Reshaping a nanobody against a streptococcal DUF4649 protein

The target, a DUF4649 domain-containing protein from Streptococcus: MLEITYLDAGKREQVVIFDTYNEFVRSEQACWHDIHDYFKALKVVYNGHDLNFQGPYGDIYQFLLKLALTQFEA

The starting nanobody: QVQLQESGGGLVQAGESLRLSCAASGGTSSVKSYGWFRQAPGKEREFVASISSNGIRRYAMDFVKGRFTISRDNSKNTLYLQMNSLKPEDTAVYYCAARDSSGIVSTAEYWSYWGQGTQVTVSS

This is the structural model for those sequences.
């Protein structure tokens, strides 16, 4: 489970929750959302673990690719 | 055509909980997302939460503050909104909505099917 908290264009706090990492990847590849890359992500939680990410929403995918998520799969 | 029917609204005291239900019928195999919106008197209809057919969920956290949970029972074609710790500011007509495109969108104009709404009134 991947949970992303971010600020939208109006500075409103939103959360989006993906059941799996692969669903997140599909959403980025297909552009199936109105979540812009420049929106500020405040928190990224994977399988209950806060990954301590803050930065543009559009940077999350590359961050997760480098993180070796297998350490959080149990 | 998709038909949506809300239920579970009513009058409650601040701090109490309600569970809204939305029964979906008709051409539901084409539905890719379900959602909840609300509209208070004199205000625009605003996004509350959504769930896609592949399980992606989104919440408007600023005003719900983790108090609301969207869920879906695929075997019954039923959408739920669990509303905890209700406040007078939550008083509104709550609408169930559906769209036939997969996506994580919160803008009401992108939603094609709507229920008639259920009134939730929270007294202080």
């Amino acid at each position: 489970m991947l949970e992303i908290t971010y600020l939208d264009a109006g500075k409103r706090e939103q959360v989006v929750i993906f059941d799996t990492y692969n669903e997140f990847v599909r959403s980025e590849q297909a552009c199936w959302h109105d979540i812009h890359d420049y929106f500020k992500a405040l928190k990224v939680v994977y399988n209950g673990h806060d990954l301590n990410f803050q930065g543009p929403y559009g940077d999350i995918y590359q961050f997760l690719l480098k993180l070796a998520l297998t350490q959080f799969e149990a | 055509q998709v038909q949506l029917q809300e239920s579970g609204g009513g009058l409650v005291q601040a701090g109490e909980s309600l569970r809204l239900s939305c029964a979906a019928s008709g051409g539901t195999s084409s539905v890719k997302s379900y959602g909840w919106f609300r509209q208070a008197p004199g205000k625009e209809r605003e996004f509350v939460a959504s769930i896609s057919s592949n399980g992606i969920r989104r919440y408007a956290m600023d005003f719900v503050k983790g108090r609301f949970t969207i869920s879906r029972d695929n075997s019954k074609n039923t959408l739920y909104l669990q509303m905890n710790s209700l406040k007078p500011e939550d008083t509104a007509v709550y609408y169930c909505a559906a769209r036939d495109s997969s996506g994580i969108v919160s803008t009401a104009e992108y939603w094609s099917y709507w229920g008639q709404g259920t009134q939730v009134t929270v007294s202080s």

Numbering runs sequentially along each chain, with no antibody scheme. The site centers on a target strand running from R12 to F18, flanked by D19, a helix carrying E23 and S27, and loop residues from W32 to F39. The starting nanobody lays CDR2 and nearby framework along the strand, backbone to backbone, while CDR3 reaches target W32 and D34.

All structures here are predicted, and every verdict on binding is computed from their interfaces, not measured. Each round makes replacements in the nanobody and compares the result with the baseline, the best design so far.

What happens with I56G and R57T? Binder I56 rests on target F18, while R57 pairs backbones with target I17 and forms a salt bridge to D19. The variant is predicted to bind worse, and no reliable pose emerges. Losing both a hydrophobic contact and a charge pair may be responsible.

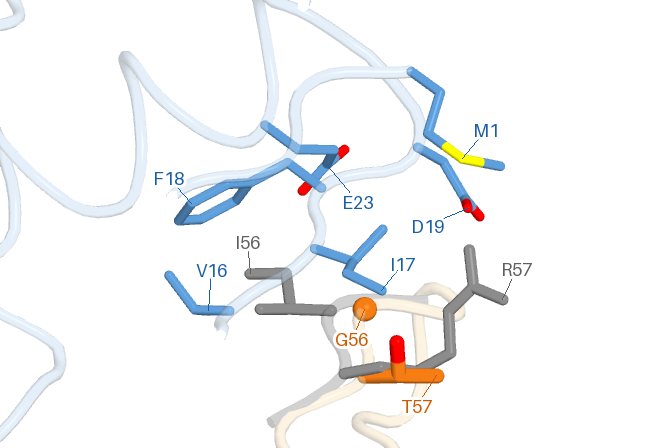
R57T and I56G near target I17, F18 and D19, overlaid on the earlier pose, with old side chains gray, new ones orange and target residues blue. The close-ups each come from a single predicted structure, whose polar contacts are dashed; a bond that most other predictions lack is treated as absent in the text.

How do N54F, G55E, I104L and T107S fare? Binder I104 lies against target V16 and F18 and pairs backbones with W32 and D34; the other three only graze the target. Predicted binding is reduced. The placement is too uncertain to single out a cause.

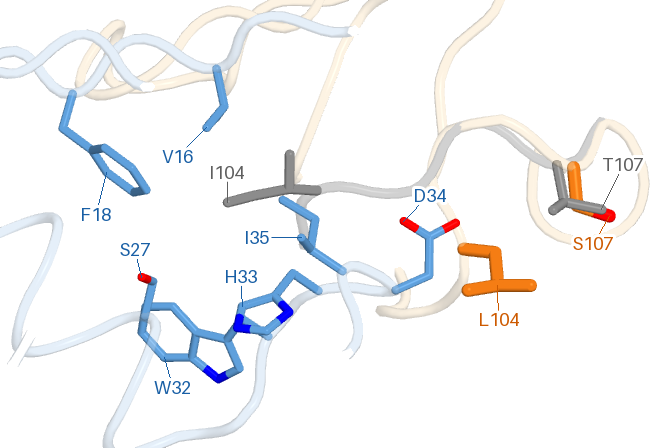
I104L and T107S near target V16, F18 and D34, overlaid on the earlier pose.

What about G55I with R57F? Binder G55 skims target I17 and D19, the residues that R57 holds. The pair comes out behind in the prediction, without a dependable pose. Phenylalanine cannot replace arginine's salt bridge, though crowding at position 55 could also contribute.

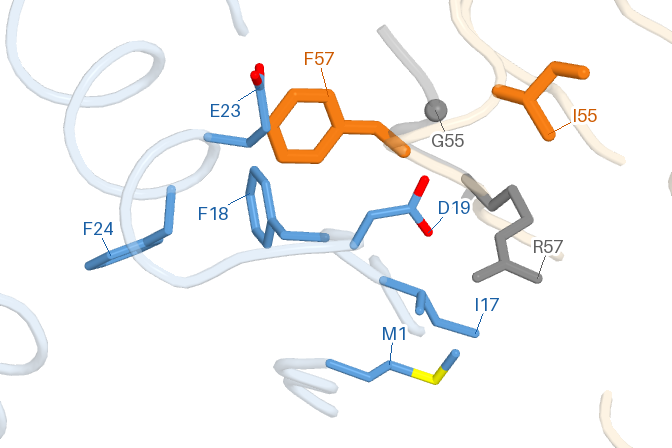
R57F and G55I beside target I17 and D19, overlaid on the earlier pose.

What do G55P and Y59K do? Alongside G55's light contact, binder Y59 covers target V15 and I17 and pairs backbones with V15. The replacements are predicted to destabilize the complex severely, leaving the pose unresolved. Proline may constrain the turn, and lysine brings charge to a nonpolar patch.

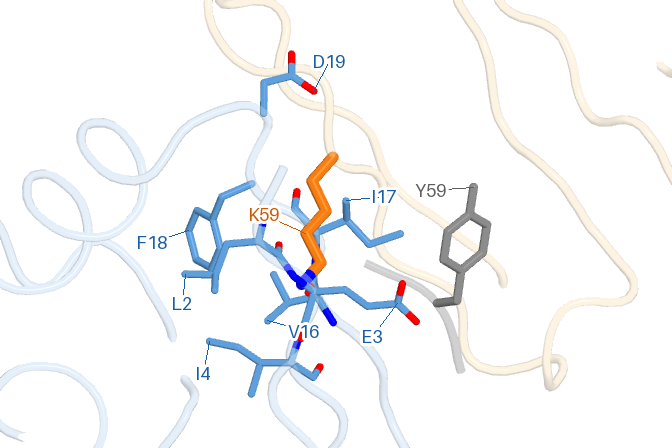
Y59K near target V16 and I17, overlaid on the earlier pose.

How does the nanobody take Y59F, S102T, V105I and S106N? Binder Y59 sits on the target strand, S102 brushes target W32, V105 leans on D34, and the S106 backbone hydrogen-bonds to D34. Predicted binding falls sharply. No trustworthy pose explains why such modest changes cost so much.

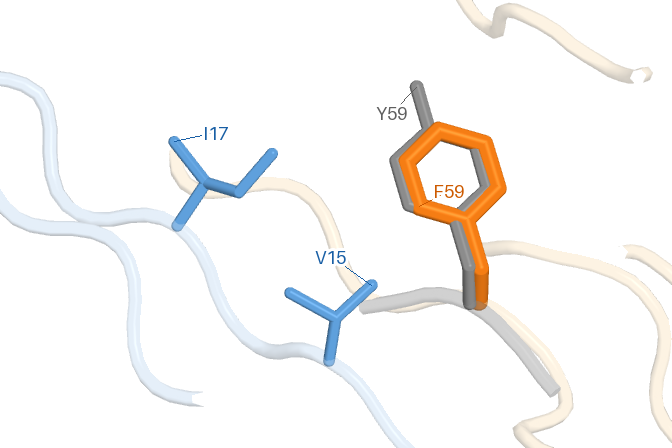
Y59F with target V15 and I17, overlaid on the earlier pose.

And R58I, S102I, V105K and S106H? Binder R58 hydrogen-bonds to target Y6 and forms a salt bridge with D34, while the three CDR3 residues meet target W32 and D34. This set is predicted to bind far more weakly and cannot be placed reliably. Losing arginine's polar contacts is one plausible cause.

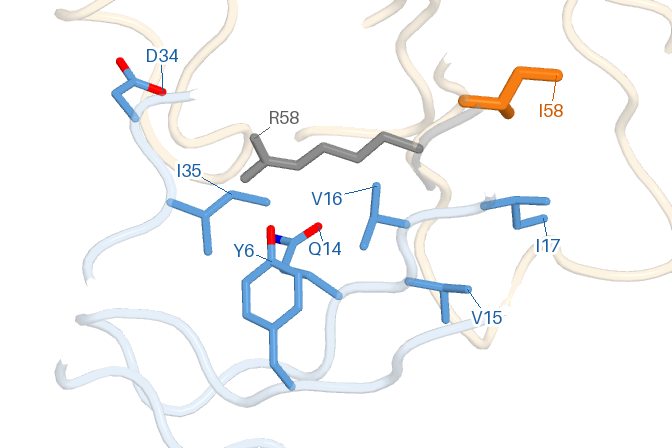
R58I near target Y6, V16 and D34.

What comes of R58S with V105I? Both original binder residues touch target D34, and R58 also reaches Y6. The variant comes out behind in the prediction, again with an uncertain pose. Serine is short and uncharged, so the missing salt bridge may matter.

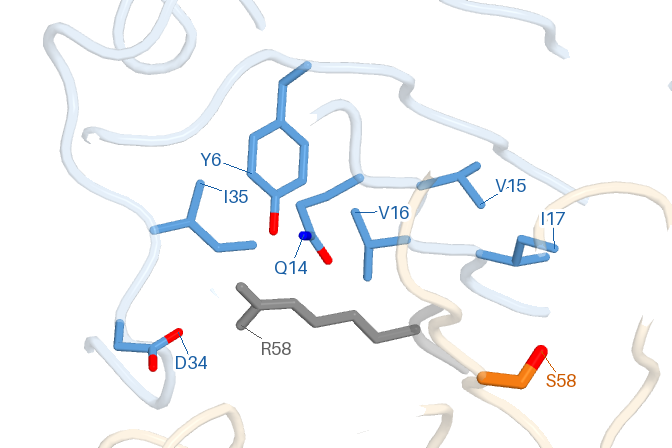
R58S near target Y6 and D34, overlaid on the earlier pose.

How does I56G behave alongside T107I? Binder I56 contacts target F18, and T107 only skirts D34. Predicted binding is essentially unchanged, so the starting design remains the baseline. The pose moves, however. Binder G56 pairs backbones with target D19 and S106 hydrogen-bonds to Q14, while I107 makes no lasting contact. Binder R57 and Y59 lose their backbone bonds, and R57 its bridge to D19. Gains and losses seem to cancel.

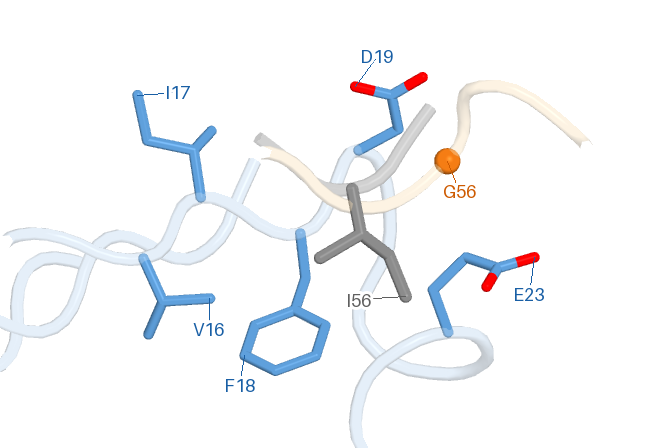
I56G beside target F18 and D19.

What follows from I56L, R58M, G103S and S106G? Binder I56 touches target F18, R58 holds Y6 and D34, G103 grazes W32, and the S106 backbone bonds to D34. The design is predicted to bind much worse, with no settled pose. Every replacement of R58 so far removes its charge and accompanies a loss, although none is tested alone.

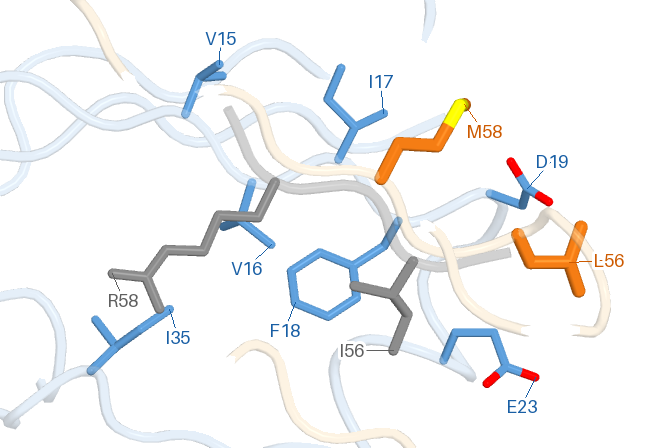
R58M and I56L near target V16 and F18, overlaid on the earlier pose.

What does I56G do with Y59I? The original binder residues cover target F18 and the V15/I17 patch, respectively. Predicted binding is greatly improved, and this becomes the baseline. The pose shifts: binder G56 pairs backbones with target D19, and I59 nestles against V16 and I35. Binder R57 gives up its bonds to target I17 and D19 to lie on V16 and F18, and binder K32 meets target W32.

CDR2 appears to have slid along the strand. Since I56G also features in a loss and a tie, the gain probably depends on a compact hydrophobic residue at 59 suiting the new alignment.

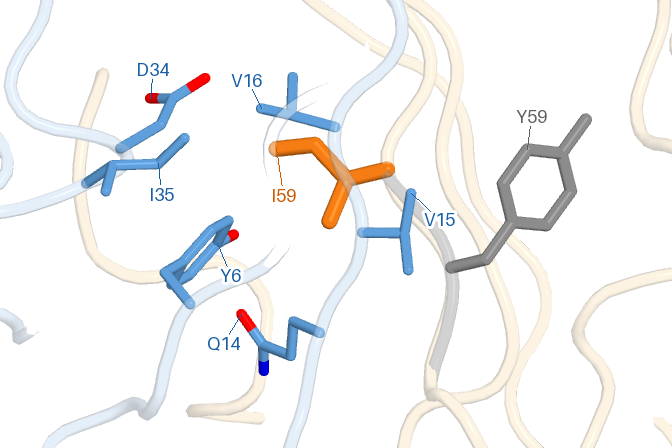
Y59I near target V16 and I35, with the old binder overlaid on the new pose.

Where do G56I and I59F lead? Binder G56 has the backbone bond to target D19, and I59 sits against V16 and I35. The pair falls far behind in the prediction. The original alignment returns, with binder I56 on target F18, F59 at V15 and I17, and R57 bridging to D19. Together, these larger residues seem to favor the earlier arrangement.

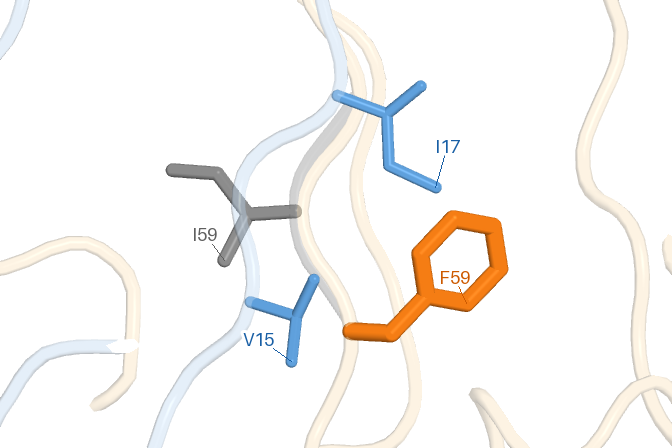
I59F with target V15 and I17, the old binder overlaid on the new pose.

What is the effect of I59V and I104L? Binder I59 touches target V16 and I35, and I104 now lies on H36 and F39. The variant is predicted to bind more weakly. Binder L104 keeps both partners, but V59 reaches only target V16. Being one carbon shorter, valine probably underfills the space, though leucine may share the blame.

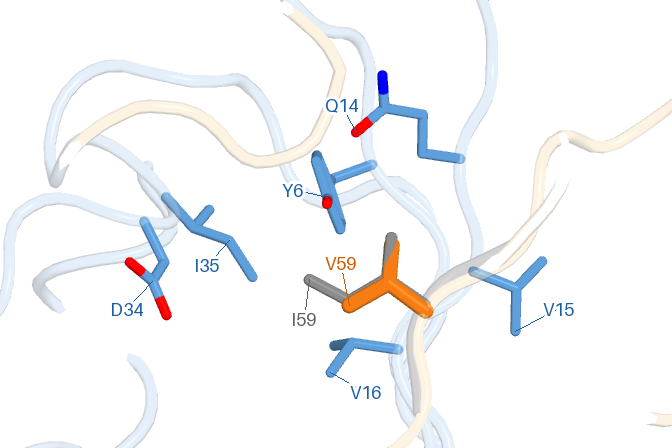
I59V near target V16 and I35.

How do G56H and I104R play out? Binder G56 meets target D19 through its backbone, and I104 contacts H36 and F39. These replacements are predicted to stabilize the complex, and both enter the baseline. Binder H56 keeps the backbone bond, adds another hydrogen bond to target D19 and rests against D19 and E23. Binder R104 retains only target H36. Histidine's polar ring beside two acids is the likelier source of the gain, though the two changes are not separated.

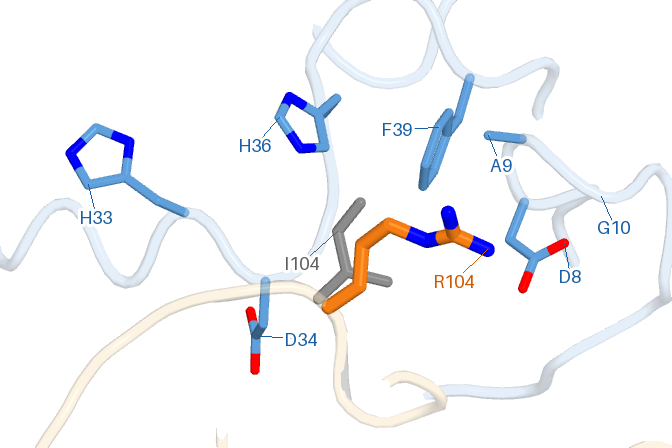
I104R near target H36 and F39.

What happens under R57F, S102A, G103S and R104M? Binder R57 lies on target V16 and F18, hydrogen-bonds to S27 and forms a salt bridge with D34. Binder S102 and G103 skim the target loop around H33, and R104 touches H36. Predicted binding drops steeply, and no pose is dependable. Arginine at 57 offers both a nonpolar stem and a charged tip, and phenylalanine can imitate only the stem, which may account for part of the loss.

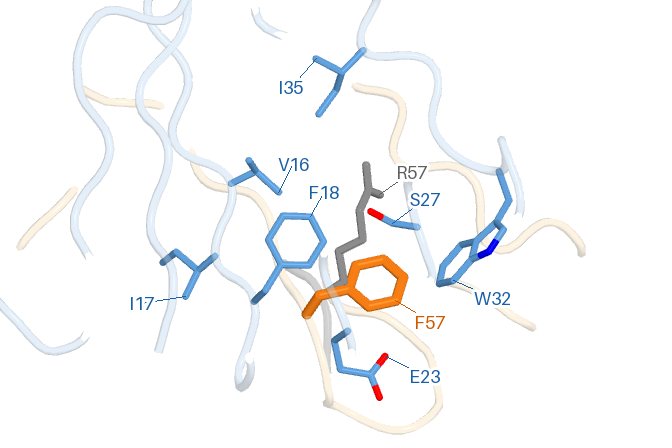
R57F near target V16, F18 and S27.

What do K32Y, G55E, R104I and S106N bring? Binder K32 touches target W32 and R104 touches H36, while G55 grazes D19 and S106 grazes D8 and Q14. The design is predicted to bind more tightly, and all four carry forward. Binder Y32 lies against target W32 and D34 and hydrogen-bonds to D34, I104 regains F39, and N106 bonds to Q14. Binder E55 stays peripheral, while S102 and G103 gain bonds to the target's H33 backbone and D34, respectively. A fuller grip on this loop may explain the improvement.

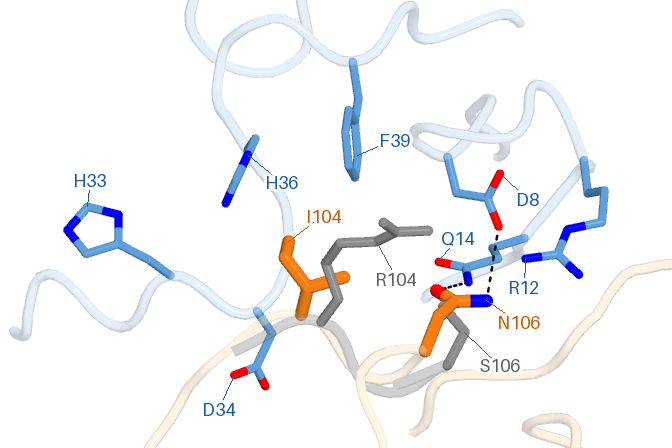
R104I and S106N near target Q14, H36 and F39.

How about R99H with I104T? Binder R99 forms a salt bridge with target D34, and I104 covers H36 and F39. The pair is predicted to destabilize the complex markedly. Binder H99 has no consistent partner, T104 merely brushes target H33 and H36, and binder Y32 loses D34. The shorter side chains probably loosen the hold on the whole loop.

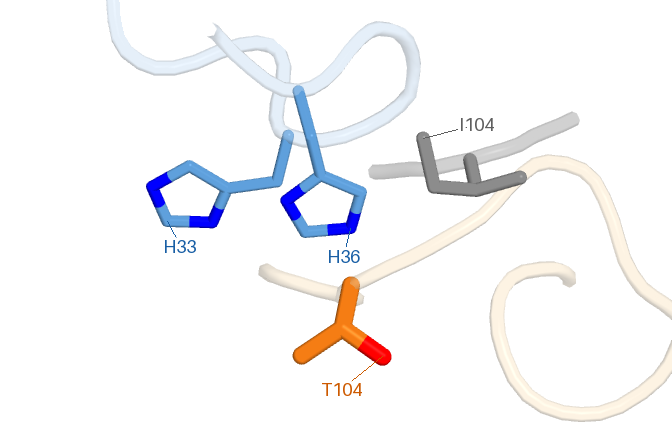
I104T near target H33 and H36, with the old binder overlaid on the new pose.

What results from Y32K, H56G, R57M and N106S? Binder Y32 holds target W32 and D34, H56 holds D19 and E23, R57 spans F18, W32 and D34, and N106 bonds to Q14. Predicted binding is reduced. Binder K32 and M57 both lack the links to target D34, G56 keeps only its backbone bond, and S102 and G103 lose their loop bonds. Binder S106 gains hydrogen bonds to target D8 and R12, apparently too little to compensate.

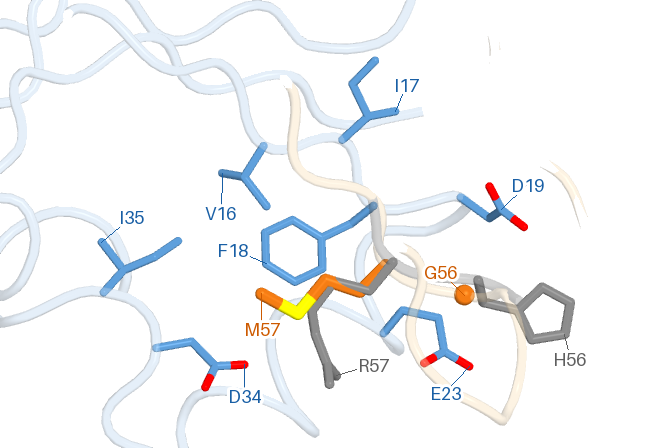
R57M and H56G near target F18, D19 and D34.

How do G103N and I104L compare? The binder's G103 backbone bonds to target D34, and I104 rests on H36 and F39. The variant is predicted to bind far worse, with no reliable placement. This stretch may need glycine's small size and flexibility, although I104L also accompanies a loss each time it appears.

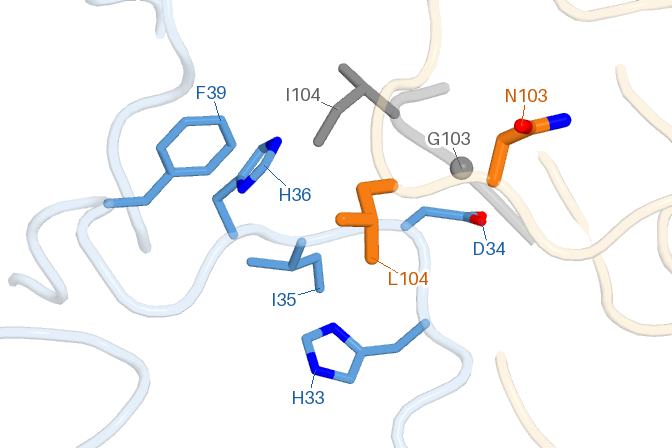
I104L and G103N near target D34, H36 and F39.

What about Y32K and N106S on their own? Binder Y32 engages target W32 and D34, and N106 bonds to Q14. The pair lands well behind in the prediction. Binder K32 and S106 make only glancing contacts, and S102 loses its bond to target H33. This supports the value of Y32 and N106 together, without dividing the credit. The contacts do not clearly explain why the loss is larger than when H56G and R57M are included.

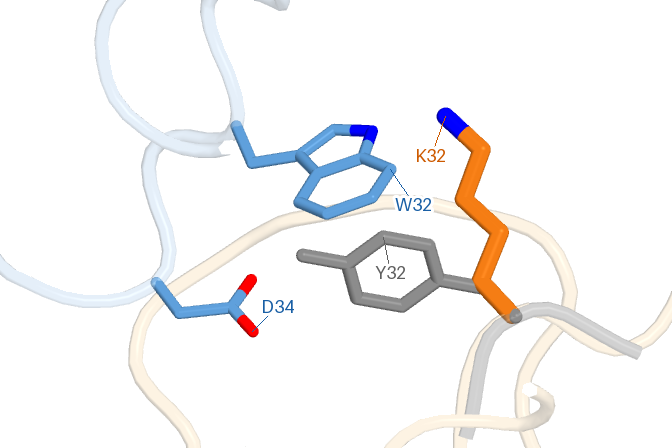
Y32K beside target W32 and D34.

The best design overall carries K32Y, G55E, I56H, Y59I and S106N. It has a confidently modelled interface and is predicted to bind far better than the start.

Its sequence: QVQLQESGGGLVQAGESLRLSCAASGGTSSVYSYGWFRQAPGKEREFVASISSNEHRRIAMDFVKGRFTISRDNSKNTLYLQMNSLKPEDTAVYYCAARDSSGIVNTAEYWSYWGQGTQVTVSS

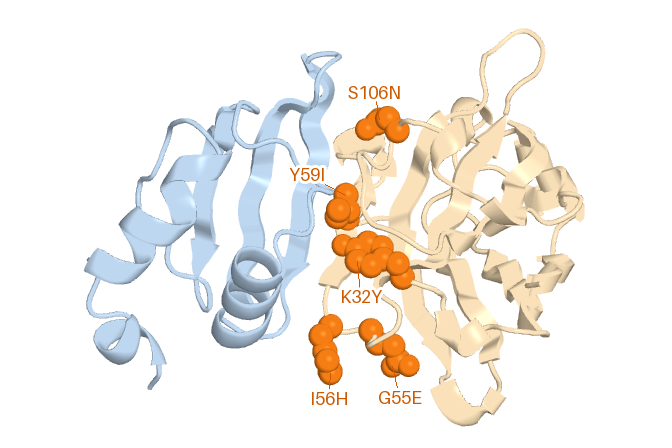
The final complex, target pale blue and binder pale orange, with side chains that differ from the start as orange spheres.

For this target, the predictions favor a binder that follows the exposed strand, with binder positions 56, 58, 60 and 62 pairing backbones with target D19, I17, V15 and E13. Position 59 suits isoleucine, which reaches both target V16 and I35. The acidic patch at target D19 and E23 suits polar partners, here binder H56, N54 and R58.

On the neighboring loop, the predictions favor surrounding target D34 with binder R57, R99, the Y32 hydroxyl and the G103 backbone, while Y32 and R57 also cover target W32. Isoleucine at binder 104 reaches target H36 and F39, though arginine is tolerated, and N106 supplies a hydrogen bond to target Q14.

The predictions count against removing the arginines at binder 57, 58 and 99, enlarging G103, placing an aromatic ring or a shorter side chain at 59, and using leucine or threonine at 104. Because replacements always come in groups, these are leanings that single changes would need to confirm.